# Tuning an antibody against the carrier domain of gramicidin S synthase 1

The target is the carrier domain of gramicidin S synthase 1 from Brevibacillus brevis: APRNEIEETLVTIWQDVLGIEKIGIKDNFYALGGDSIKAIQVAARLHSYQLKLETKDLLKYPTIDQLVHYIKDSK

The starting antibody Fv, numbered sequentially along each chain, is: VH: QVQLQQSGPELVRPGVSVKISCKGSGHTSSKTLHHWVRQSHVKSLEWIGVINMYLENENYNQRFKGKATMTVDKSSSTAYLELARLTSEDSAIYYCSRPRSATSIYLDYWGQGTTLTVSS VL: DIMLTQSPLSLPVSLGDQASISCRSSQGIDILLGYSGLEWYLQKPGQSPKLLIYKISNRDSGVPDRFSGSGSGTDFILKISRVEAEDLGVYYCFQIVNDSRTFGGGTKLEIK

All structures and binding changes here are computed predictions, and none has been measured.

## 1. What does light-chain Tyr35Phe do?

Predicted binding is improved, and this variant becomes the parent sequence. Either ring only grazes target Arg45 from CDR-L1, so the contacts do not explain why removing the hydroxyl helps.

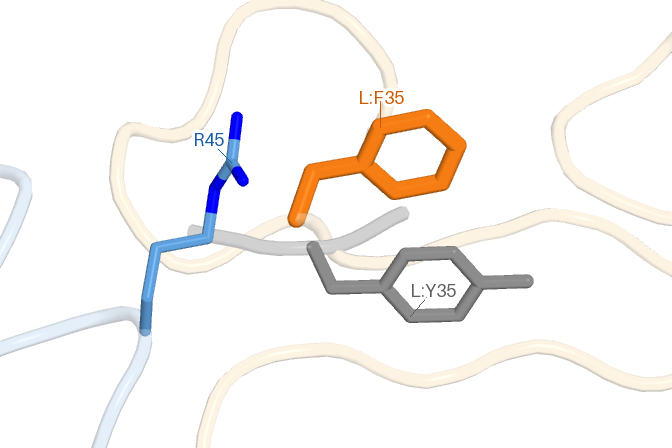
Light-chain Tyr35Phe by target Arg45, with the old side chain gray, the new one orange and the target blue. These views use one predicted model apiece and draw its polar contacts as dashes; the text counts only contacts that most of the models share.

## 2. How does heavy-chain Leu55Ile fare with light-chain Ile96Val/Asp99Ile?

The variant ranks lower and is dropped. In CDR-H2, residue 55 trades target Ile71 for Leu51. In CDR-L3, Val96 loses a faint touch on target Ser48, while Ile99 brushes His47 but no longer Gln50 or Lys52. Losing the negative charge near that lysine may contribute.

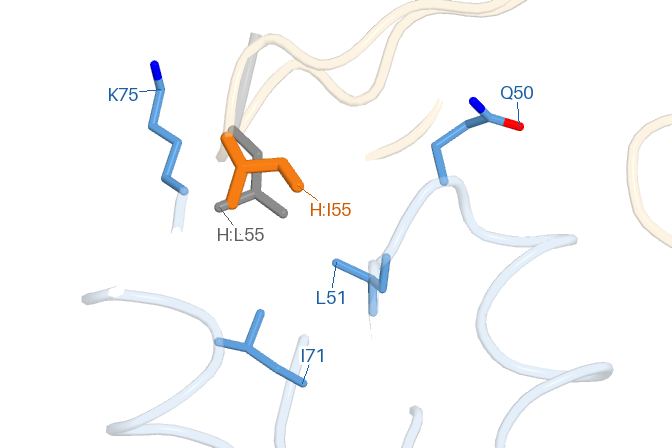
Heavy-chain Leu55Ile with target Gln50, Leu51, Ile71 and Lys75.

## 3. What comes of heavy-chain His34Leu/Ala102Val/Ile105Leu?

Predicted binding is essentially unchanged, so the parent sequence stays. In CDR-H3, Val102 still rests against target Glu5 and Glu8 but lacks alanine's backbone hydrogen bond to Thr9. Leu105 covers target Ser48 and Tyr49 as isoleucine does. Residue 34 has no lasting hold on the target in either form.

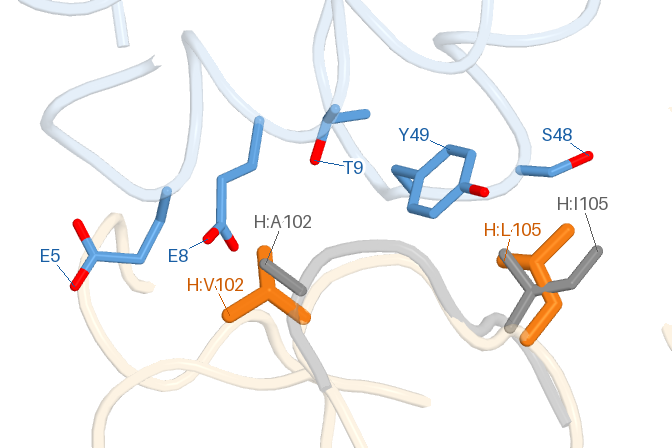
Heavy-chain Ala102Val/Ile105Leu with target Glu5, Glu8, Thr9, Ser48 and Tyr49.

## 4. What follows from heavy-chain Tyr54Trp with light-chain Ile96Tyr/Asp99Thr?

Predicted affinity falls, and the mutations are discarded. The larger Trp54 keeps target Ile6 and reaches Lys72, while Tyr96, like isoleucine, only skims Ser48. Thr99 gives up aspartate's slight contacts with target Gln50 and Lys52, though the blame cannot be assigned to one mutation.

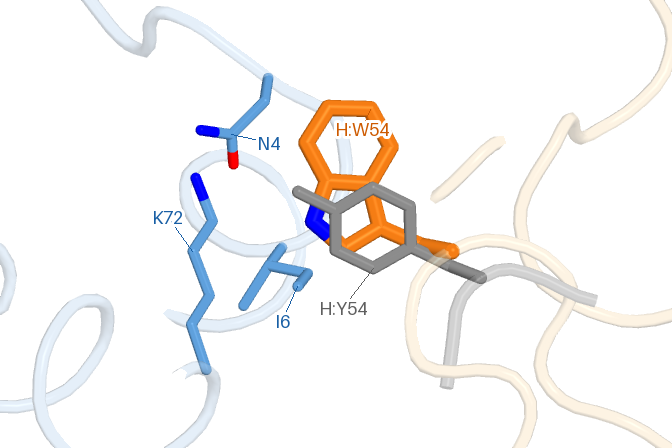
Heavy-chain Tyr54Trp with target Asn4, Ile6 and Lys72.

## 5. Where does heavy-chain Ala102Asn/Ile105Gln with light-chain Gly34Tyr rank?

It scores below the parent sequence, which is retained. Asn102 and Gln105 form hydrogen bonds to target Glu8 and Ser48 respectively, where nonpolar side chains had nestled. Such bonds may not repay the cost of stripping water from an amide. Tyr34 also loses glycine's marginal contact with target Ala44 and Ser48.

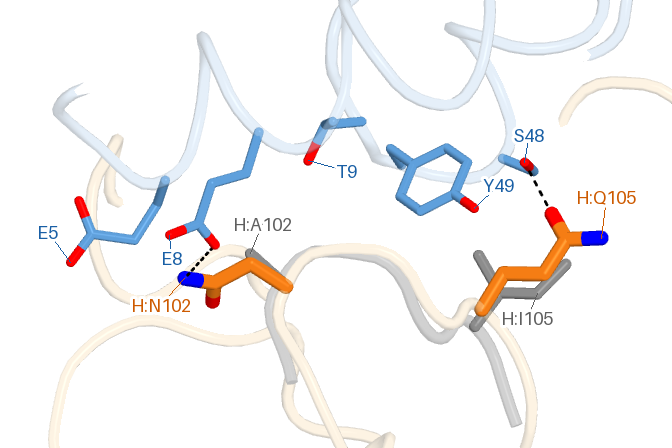
Heavy-chain Ala102Asn/Ile105Gln with target Glu5, Glu8, Thr9, Ser48 and Tyr49.

## 6. What happens with heavy-chain Asn52Leu and light-chain Leu32Ile?

The modelled interaction gets stronger, and both mutations enter the parent sequence. Asn52 hardly meets the target, whereas Leu52 settles against its loop residues Gln50 and Leu51, and heavy-chain Asn57 now leans on Gln50 too. Ile32 adds a faint touch on target Gln41. The nonpolar fit at 52 is a plausible cause, though neither mutation is tested alone.

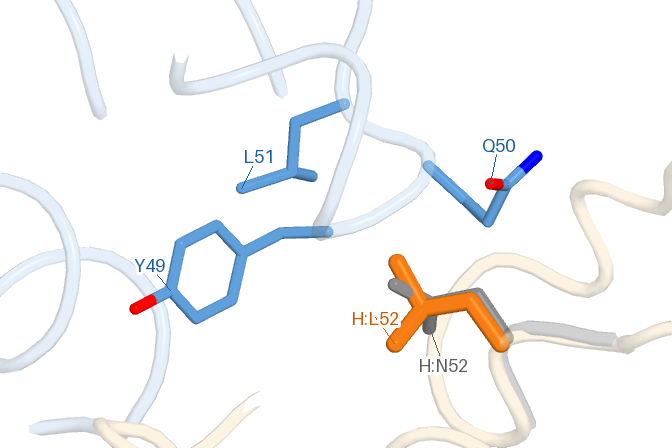
Heavy-chain Asn52Leu with target Tyr49, Gln50 and Leu51.

## 7. How does heavy-chain Lys31Glu/Val50Asp do with light-chain Ile96Val?

The variant ranks far lower and is rejected. It cannot be placed reliably on the target, so only the old contacts offer clues. Lys31 hydrogen-bonds through its backbone to target Glu5, Val50 lies against Gln50, and Ile96 skims Ser48. Glu31 might repel target Glu5, and Asp50 might bury a charge.

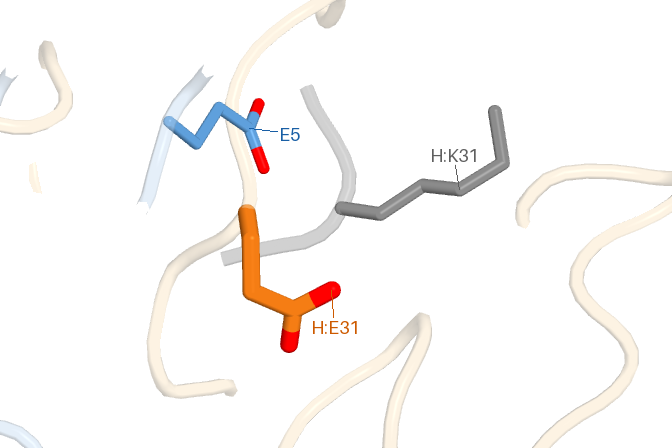
Heavy-chain Lys31Glu near target Glu5, with the variant laid onto the earlier design's pose.

## 8. What about heavy-chain Ala102Val/Ile105Leu with light-chain Gly34Ser?

Predicted affinity rises, and all three join the parent sequence. Val102 spans target Glu5 and Glu8, the latter a contact Ala102 lost in variant 6, and Leu105 stays on Ser48 and Tyr49. However, hydrogen bonds to target Thr9 and Glu5 disappear, and Ser34 lacks glycine's slight touch on Arg45. The same heavy-chain pair brings no gain in variant 3, so the benefit may depend on the accompanying mutations.

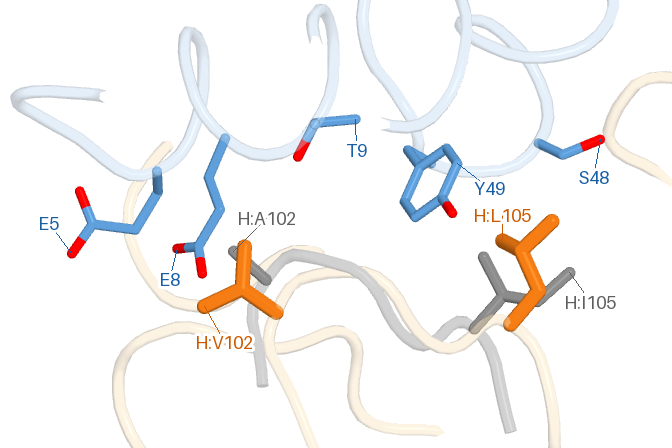
Heavy-chain Ala102Val/Ile105Leu with target Glu5, Glu8, Thr9, Ser48 and Tyr49.

## 9. What is the effect of heavy-chain Leu33Gly with light-chain Asp99Asn?

Predicted binding is sharply reduced, with no trustworthy placement on the target, and neither mutation is kept. In the parent sequence, Leu33 presses against target Tyr49 and Gln50, and Asp99 against His47. Glycine probably leaves a hollow, although the lost charge at 99 could also matter.

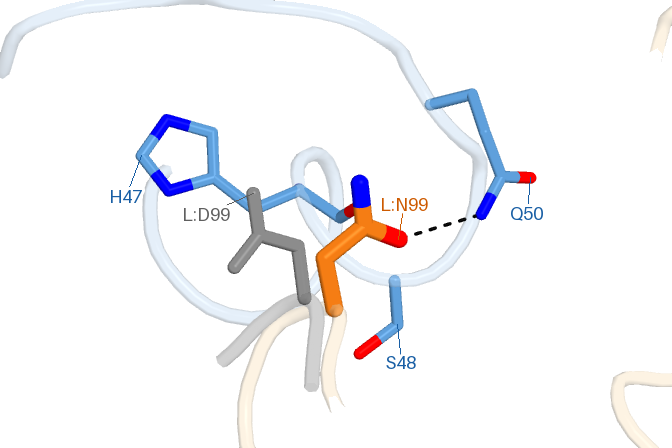
Light-chain Asp99Asn with target His47, Ser48 and Gln50.

## 10. How do heavy-chain Lys31Ser and light-chain Ile31Ser fare together?

The pair ranks lower and is set aside. Heavy-chain Ser31 hydrogen-bonds to target Glu5 but removes the positively charged lysine that lay against it. Light-chain Ser31 loses a slight contact with target Gln41, and heavy-chain Tyr54 shifts from target Ile6 to Pro2.

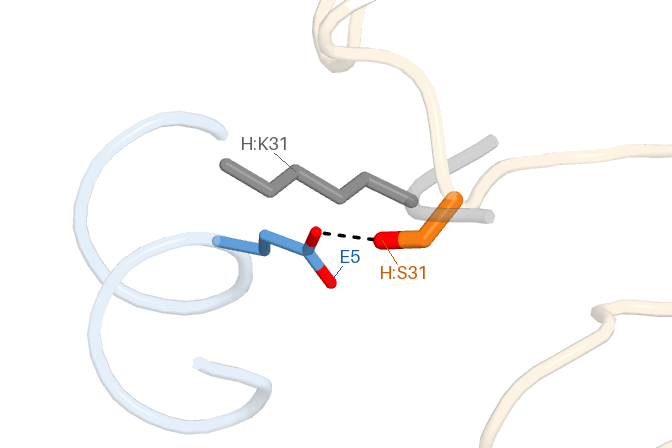
Heavy-chain Lys31Ser with target Glu5.

## 11. What does light-chain Ile31Ser do alone?

Predicted affinity holds about level, and the parent sequence stands. Isoleucine's touch on target Gln41 appears dispensable, which points to heavy-chain Lys31Ser as the likely cost in variant 10.

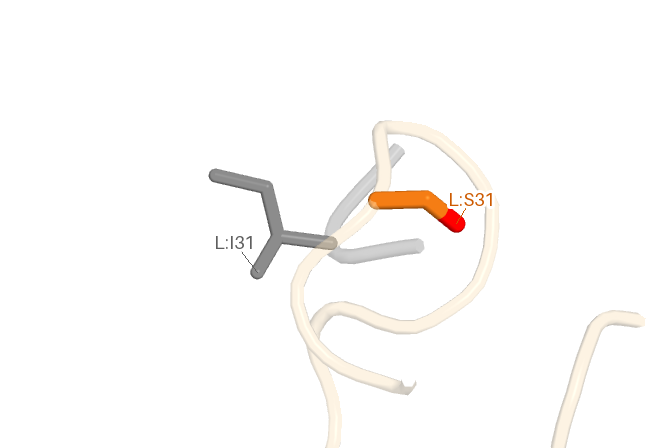
Light-chain Ile31Ser, with no target residue close enough to draw.

## 12. What results from heavy-chain Tyr54Phe/Ser104Asp?

The modelled interaction gets much weaker, and the pair is dropped. Phe54 keeps tyrosine's contacts with target Glu5 and Ile6, and Asp104 skims Tyr49 as serine does. Elsewhere, heavy-chain Thr103 loses its backbone hydrogen bond to target Tyr49, and Leu52 slips from Gln50 onto Tyr49. The new charge may unsettle CDR-H3, but the missing hydroxyl at 54 cannot be excluded.

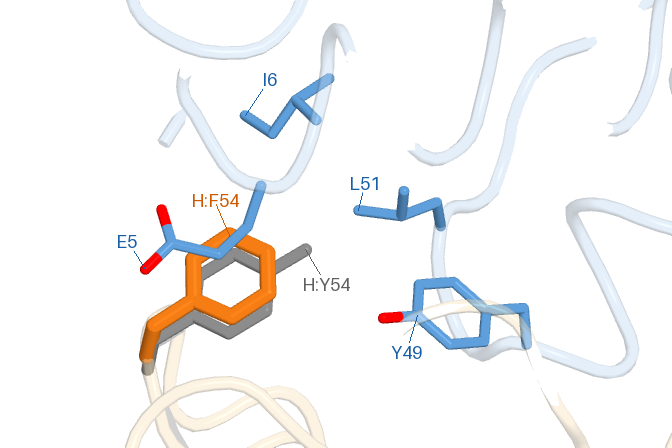
Heavy-chain Tyr54Phe with target Glu5, Ile6, Tyr49 and Leu51.

## 13. How does heavy-chain Leu105Glu compare with the parent sequence?

It scores below the parent sequence, so leucine stays. Glu105 forms a salt bridge with target Arg45 and still meets Tyr49, but gives up Ser48. Nonpolar coverage here seems worth more than the charge pair, consistent with the Gln105 result in variant 5.

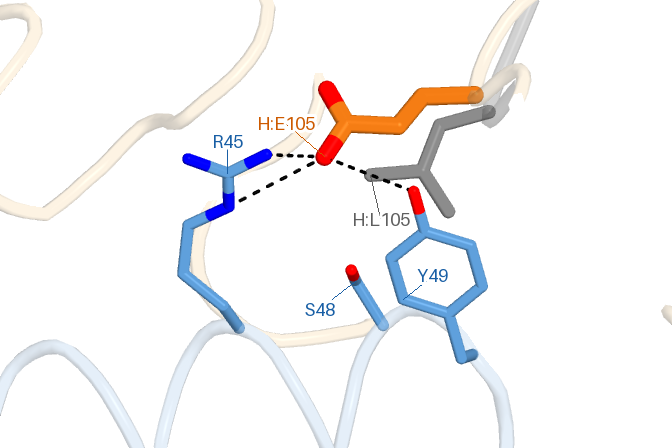
Heavy-chain Leu105Glu with target Arg45, Ser48 and Tyr49.

## 14. What happens with heavy-chain Leu52Phe/Ser104Gln/Leu105Ser?

Predicted affinity falls steeply, the position on the target becomes uncertain, and the variant is discarded. Phe52 may crowd leucine's place against target Gln50 and Leu51, while Ser105 is probably too small and polar to cover Ser48 and Tyr49. Gln104 also adds bulk beside target Tyr49.

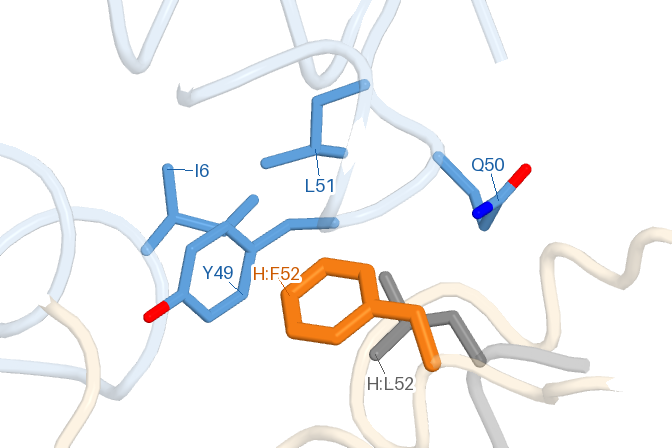
Heavy-chain Leu52Phe with target Ile6, Tyr49, Gln50 and Leu51.

## 15. Where does heavy-chain Glu58Thr with light-chain Ile31Ser/Ile96Leu land?

It ranks about level with the parent sequence and is not adopted. Leu96 sits more firmly against target Ser48, Thr58 grazes Gln50 as glutamate does, and Ser31 again loses Gln41. Light-chain Arg101 gains a hydrogen bond to target Gln50 as heavy-chain Asn57 stops leaning on it, so gains and losses may cancel.

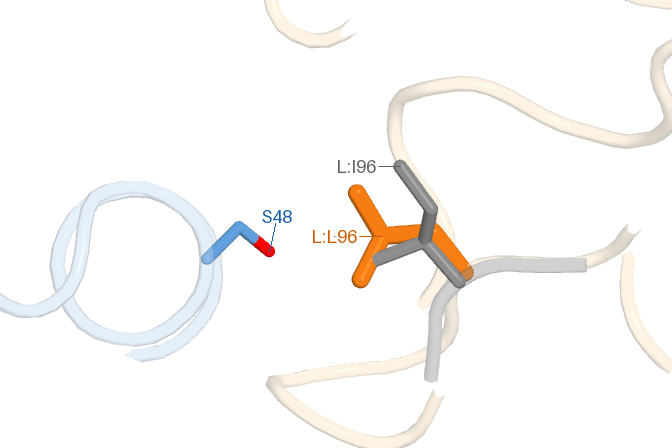
Light-chain Ile96Leu with target Ser48.

## 16. What comes of heavy-chain Lys31Ser/Tyr106Glu?

Predicted binding is reduced, and the parent sequence is kept. Ser31 still lies against target Glu5, and residue 106 has no persistent target contact either way. Losing lysine's charge beside Glu5 fits variants 7 and 10, though Glu106 could act indirectly.

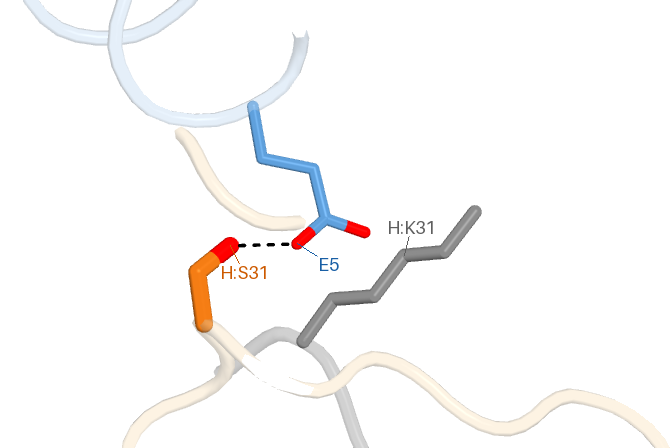
Heavy-chain Lys31Ser with target Glu5.

## 17. What does heavy-chain Ser30Thr do?

Predicted binding is effectively unchanged, and serine stays. Neither residue engages the target consistently, so the extra methyl group seems to matter little.

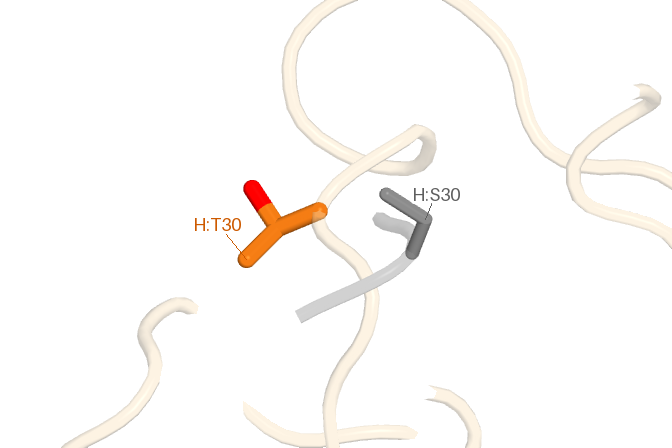
Heavy-chain Ser30Thr, with no target residue near enough to draw.

## Which design ranks highest overall?

Variant 8 does, carrying heavy-chain Asn52Leu/Ala102Val/Ile105Leu and light-chain Leu32Ile/Gly34Ser/Tyr35Phe. It ranks far above the starting design, and its interface is modelled with confidence.

Its sequence is: VH: QVQLQQSGPELVRPGVSVKISCKGSGHTSSKTLHHWVRQSHVKSLEWIGVILMYLENENYNQRFKGKATMTVDKSSSTAYLELARLTSEDSAIYYCSRPRSVTSLYLDYWGQGTTLTVSS VL: DIMLTQSPLSLPVSLGDQASISCRSSQGIDIILSFSGLEWYLQKPGQSPKLLIYKISNRDSGVPDRFSGSGSGTDFILKISRVEAEDLGVYYCFQIVNDSRTFGGGTKLEIK

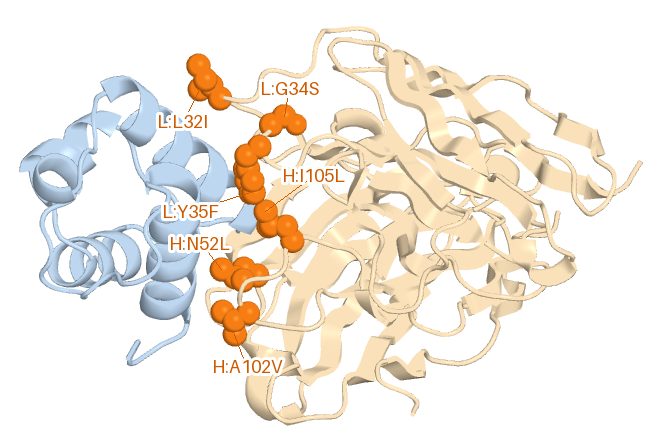
The final complex, with the target pale blue, the antibody pale orange and side chains that differ from the start as orange spheres.

## What does this target want from a binder?

The predictions favor nonpolar side chains of moderate size around target Ser48 to Leu51, where a helix gives way to a loop. Heavy-chain Leu33, Val50, Leu52 and Leu105 supply that cover. Hydrogen bonds complete the fit, linking heavy-chain Thr103 to target Tyr49, heavy-chain Asn57 to Gln50, and light-chain Asn98 and Arg101 to Ser48.

Along the target helix bearing Glu5, Ile6 and Glu8, the favored heavy-chain residues are a positive Lys31, an aromatic Tyr54 and a compact, nonpolar Val102. On the light chain, Ile32 meets target Ile40 and Gln41, Phe35 meets Arg45, and Asp99 meets His47. Heavy-chain 30 and light-chain 31 tolerate the changes tried.

The predictions argue against a polar or charged residue at heavy-chain 105, even one that gains a salt bridge, and against removing the positive charge at heavy-chain 31. Shrinking heavy-chain 33, enlarging Leu52, adding acids at heavy-chain 50 or 104, and replacing light-chain Asp99 also look risky, although each is tested only alongside other mutations.